Engineer: What surface does the binder cover on this target, a putative acyl-CoA dehydrogenase from Pseudomonadota?

Target: MDFQLNEEQSMLQNSVRRFMEDNCAFDKRASVVDKGSFDSGHWQQLADLGLLGLTVPEEFGGMNCTAVESALVMEEIGRVLCVEPYWAVAVLAAQTLVATRDAKAAPLLQALCLGEVLPVLAHEEAEARGNTALVQTRATAIDGDRWHLNGEKVAVVAGNVAELLIVSARTSGNHDSEQGISLFLVDPKAPGVERRDVRLIDNRWASHLYLRNVEVSQKNLLGVAGLGLAALRHGIEQATAALCAEAVGVMERSLWITRDYLKIRKQFGQLLGDFQSLQHRMSEMLIELELSRGMLHYALSSLDKGPAERARALSAAKAHIGKSGHFVCGQAIQLHGGIGVTEEYVIGHYFKRMTLINSALGSSMHHFEQLAAQERSAVA

Starting binder: MNEYVKIILERIKERGISKEEYRKILKQDYGDFFSDEEIEKIVEKIFDEKYLEKFVKHKSSFEF

Analyst: It covers a mostly helical face, running from the target's W256 and R259 past L286, L291 and Y298 to H320 and F368. Exposed hydrophobic side chains lie there among charged ones. All structures and outcomes here are computed predictions, unconfirmed by experiment.

Engineer: What does L52F do in the binder's fourth helix?

Analyst: It is predicted to diminish binding. L52 rests against the target's L291, and with phenylalanine the binder cannot be placed reliably. The ring may be too bulky for that spot.

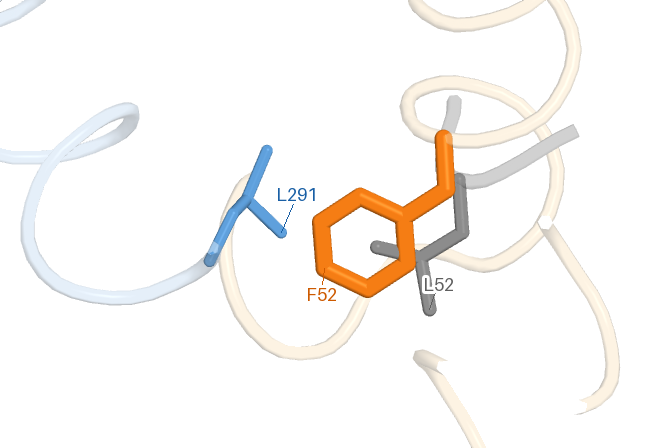
L52F beside the target's L291, with the old side chain gray, the new one orange and target residues blue. Only one of the repeated predictions is pictured each time, with dashes for its possible hydrogen bonds; the text goes by what most predictions agree on, which may be fewer bonds.

Engineer: What about F34E+L52M?

Analyst: Predicted binding is greatly reduced, and the binder's position is uncertain. F34, in the loop after the second helix, normally covers the target's Q279, M282, S283 and L286. Putting a charge on that partly greasy patch is probably costly, though methionine may also fit poorly against the target's L291.

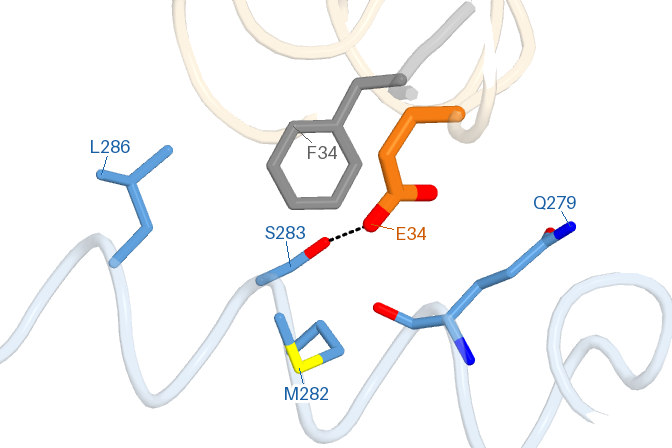
F34E with the target's Q279, M282, S283 and L286.

Engineer: And Y22F+D32G?

Analyst: That design is a poorer predicted binder, with no dependable placement. Y22F removes the second-helix hydroxyl that hydrogen-bonds to the target's E290. D32G removes the loop carboxylate that pairs with the target's R259 and K263. Either loss could matter.

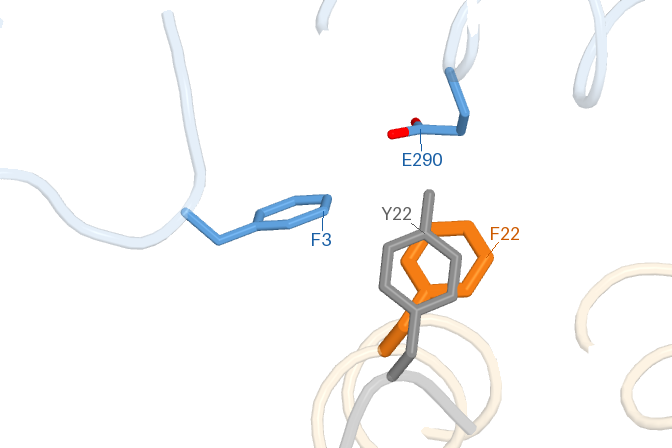
Y22F with the target's F3 and E290.

Engineer: How does R15I fare in the first helix?

Analyst: It is predicted to be harmful. R15 lies against the target's H297, while the isoleucine design has no trustworthy pose. A short, branched hydrocarbon may lack the reach or polarity this site needs.

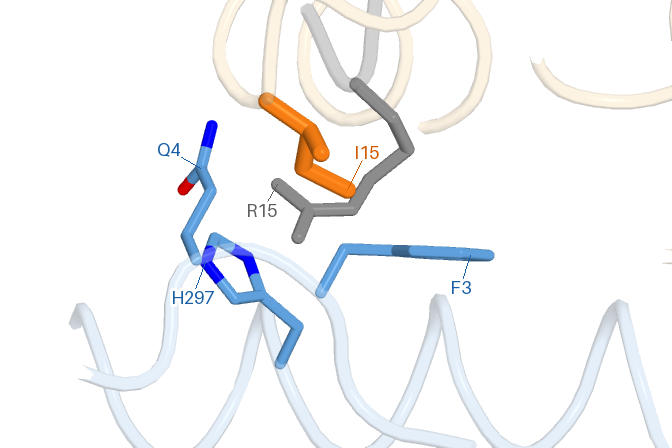
R15I laid onto the earlier design's pose, with the target's F3, Q4 and H297.

Engineer: What about R11S, one turn earlier?

Analyst: It is predicted to boost binding greatly, and this design becomes the current lead. Arginine touches the target's Y298, whereas serine nestles against G294 and M295 as well. The binder's Y4 also shifts from the target's R312 and L371 to H320 and F368. A small side chain probably lets the helix settle closer.

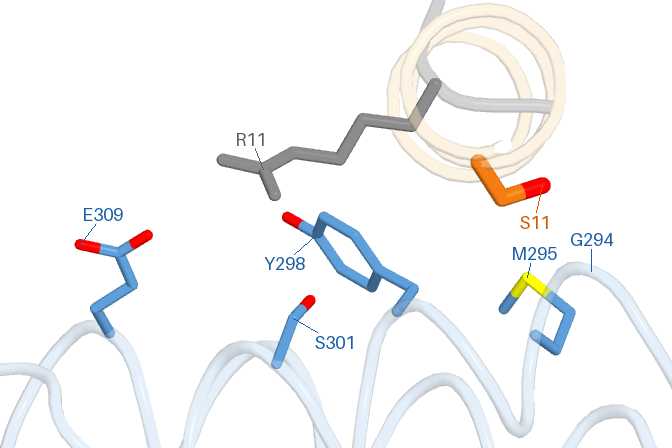
R11S with the target's G294, M295 and Y298.

Engineer: What happens with K59M in the fourth helix?

Analyst: The complex is predicted to be strongly destabilized. K59 forms a salt bridge with the target's E288 and a hydrogen bond with S324. Methionine has similar length but no charged amine, which likely explains why no convincing pose emerges.

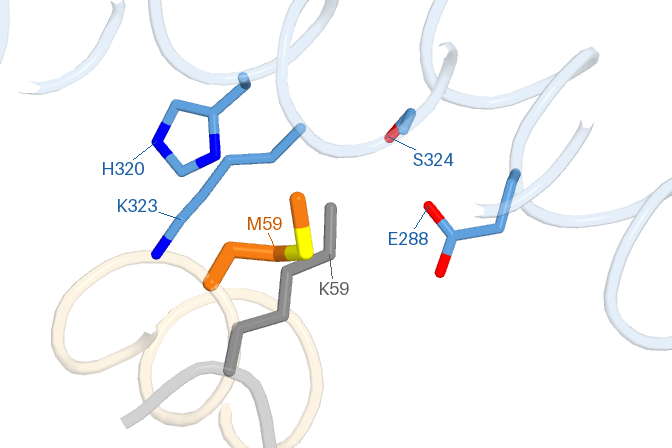
K59M with the target's E288, H320, K323 and S324.

Engineer: And I8L+L52I?

Analyst: Predicted binding is improved, so both mutations join the current lead. In the first helix, I8 only grazes the target's M295, while leucine sits firmly against it. I52 keeps the contact with the target's L291, and the binder's R15 gains a salt bridge to the target's D2. Moving the side-chain branch points may refine the fit, but neither mutation can be credited alone.

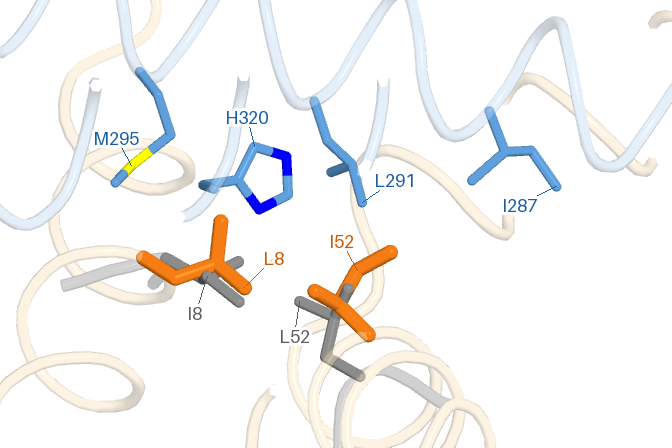
I8L+L52I with the target's I287, L291, M295 and H320.

Engineer: How about D29Q+D32Y?

Analyst: This is a much poorer predicted binder. In the second helix, D29 touches the target's W256 and hydrogen-bonds through its backbone to R259, but glutamine merely brushes R259. Y32 lies against the target's R259 and K263 without aspartate's salt bridges. Lost charge pairing or added bulk could contribute.

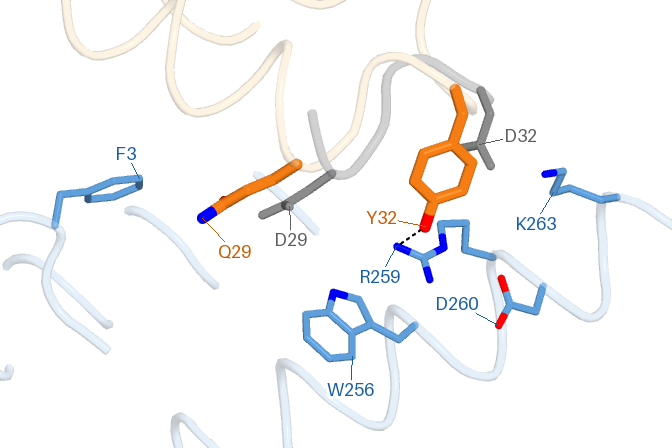
D29Q+D32Y with the target's W256, R259 and K263.

Engineer: What does H58K do?

Analyst: Predicted binding is essentially unchanged, and the mutation is not kept. Neither side chain at this fourth-helix position makes lasting contact with the target, which may explain the tolerance.

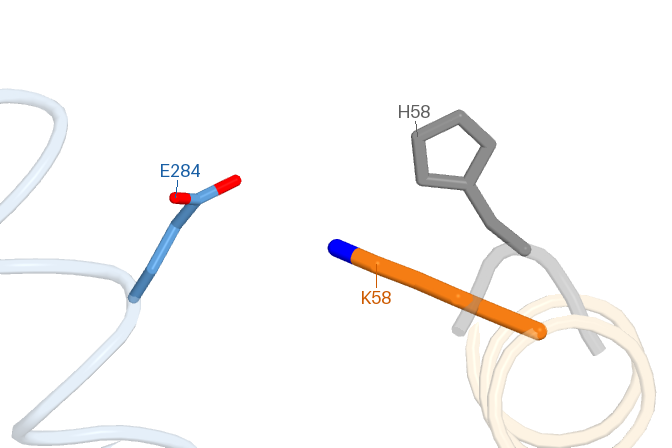
H58K with the target's E284.

Engineer: And E14Q+E38R?

Analyst: The pair is predicted to stabilize the complex and enters the current lead. Q14, in the first helix, keeps glutamate's contact with the target's Y298. In the third helix, E38 hardly reaches the target's Q279, whereas arginine hydrogen-bonds to Q276 and Q279 and lies along S283. Its length and hydrogen-bond donors plausibly help, although Q14 may contribute too.

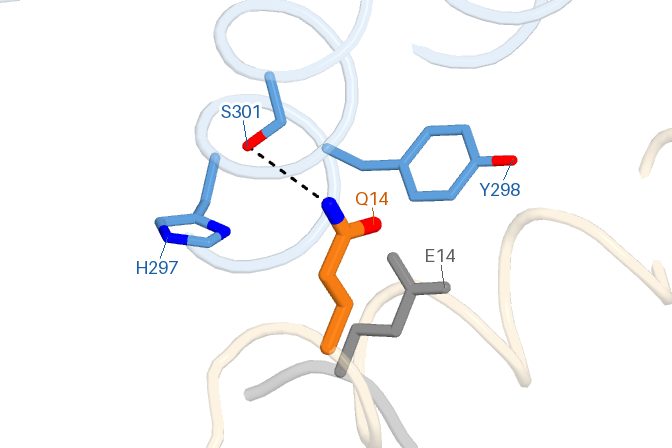
E14Q with the target's H297, Y298 and S301.

Engineer: What about D29R+F33I?

Analyst: They are predicted to be harmless but no better, so the current lead stays. D29 now only skims the target's W256 and R259. Arginine pairs with the target's D2 but nears the like-charged R293. In the loop, F33 spans the target's R259, L262, K263, G273, Q279 and M282, while isoleucine shifts to L255, W256 and R259. The binder's D32 also loses its salt bridges, so gains and losses may cancel.

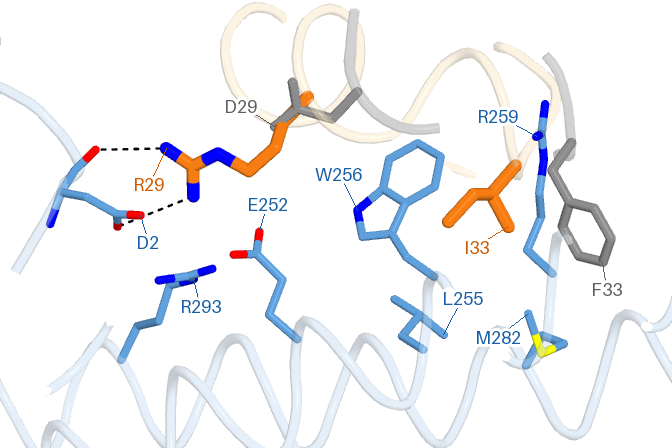
D29R+F33I with the target's D2, L255, W256, R259 and R293.

Engineer: How does E3D+K59M fare?

Analyst: Predicted binding is sharply reduced, leaving no credible pose. E3D shortens a first-helix side chain that forms a salt bridge with the target's R312. K59M again removes the amine that pairs with the target's E288. Its large effect alone on an earlier lead suggests it could account for this result.

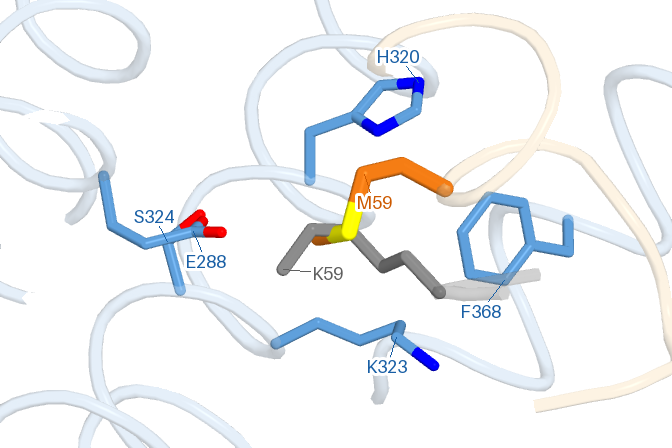
K59M with the target's E288, H320, K323 and S324.

Engineer: And N2K+D29R?

Analyst: Predicted binding stays about level, and neither is carried forward. Near the binder's N-terminus, K2 makes a backbone hydrogen bond to the target's E375, which asparagine scarcely contacts. R29 again pairs with the target's D2 beside R293, where repulsion may offset the attraction.

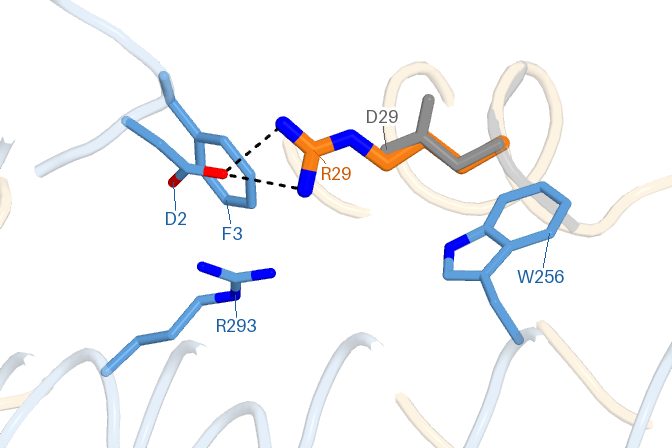
D29R with the target's D2, F3, W256 and R293.

Engineer: What about E3D+F33I?

Analyst: Together they are predicted to be very harmful. Aspartate loses glutamate's salt bridge to the target's R312 and sits near the like-charged E375. I33 keeps the backbone hydrogen bond to the target's Q279 but loses L262, G273 and M282. Since F33I is tolerated alongside D29R, E3D is the likelier cause, though it is not isolated.

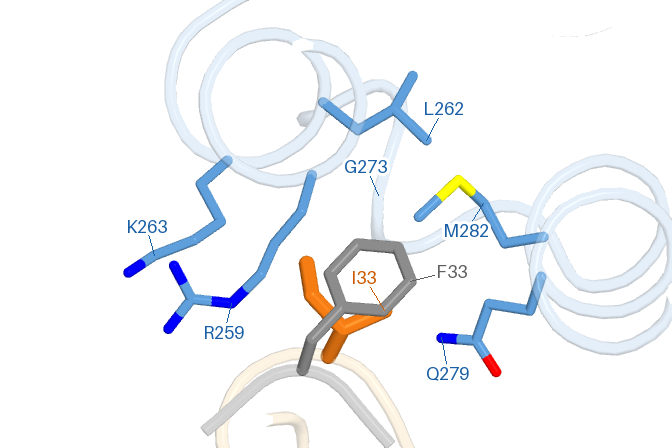
F33I with the target's R259, L262, K263, G273, Q279 and M282.

Engineer: And L26F+S61E?

Analyst: They are predicted to diminish binding severely, and the binder's placement becomes unreliable. L26, in the second helix, meets the target's L286, where a ring may crowd the interface. S61, in the tail, lightly touches the target's K323. Glutamate might seem to suit that lysine, so the contacts leave the cause unsettled.

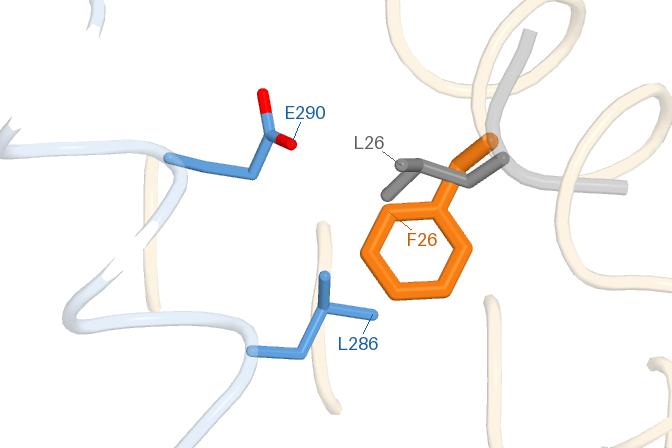
L26F laid onto the earlier design's pose, with the target's L286 and E290.

Engineer: Which design is best overall?

Analyst: The current lead, carrying I8L+R11S+E14Q+E38R+L52I, is a far better predicted binder than the start, with a confidently modelled interface.

Final binder: MNEYVKILLESIKQRGISKEEYRKILKQDYGDFFSDERIEKIVEKIFDEKYIEKFVKHKSSFEF

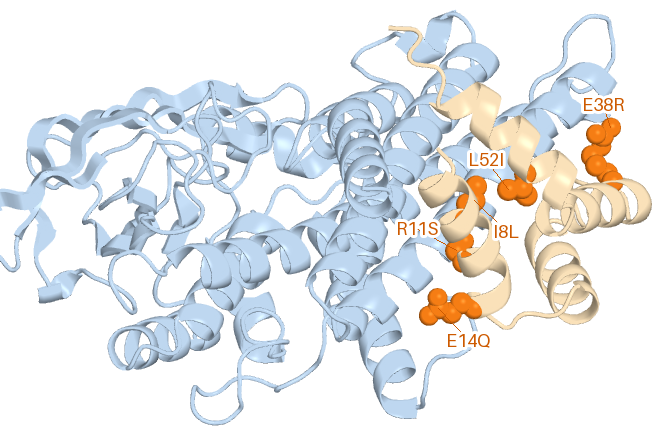
The final complex, with the target pale blue, the binder pale orange and side chains that differ from the start as orange spheres.

Engineer: So what does this target want from a binder?

Analyst: Most clearly, the predictions favor a small residue at binder position 11, against the target's G294, M295 and Y298, and lysine at 59, facing its E288 and S324. They also prefer arginine to isoleucine at 15, and an aliphatic side chain to phenylalanine at 52, against the target's L291.

Paired mutations give less certain support to the binder's L8 on the target's M295, L26 and F34 around its L286, and R38 reaching its Q276 and Q279. The same goes for the binder's E3, Y22 and D32, which meet the target's R312, E290 and R259/K263, respectively.

The predictions argue against a long side chain like arginine at 11, removing the charge at 59 or adding a ring at 52, and more tentatively against shortening E3, enlarging L26 or charging position 34.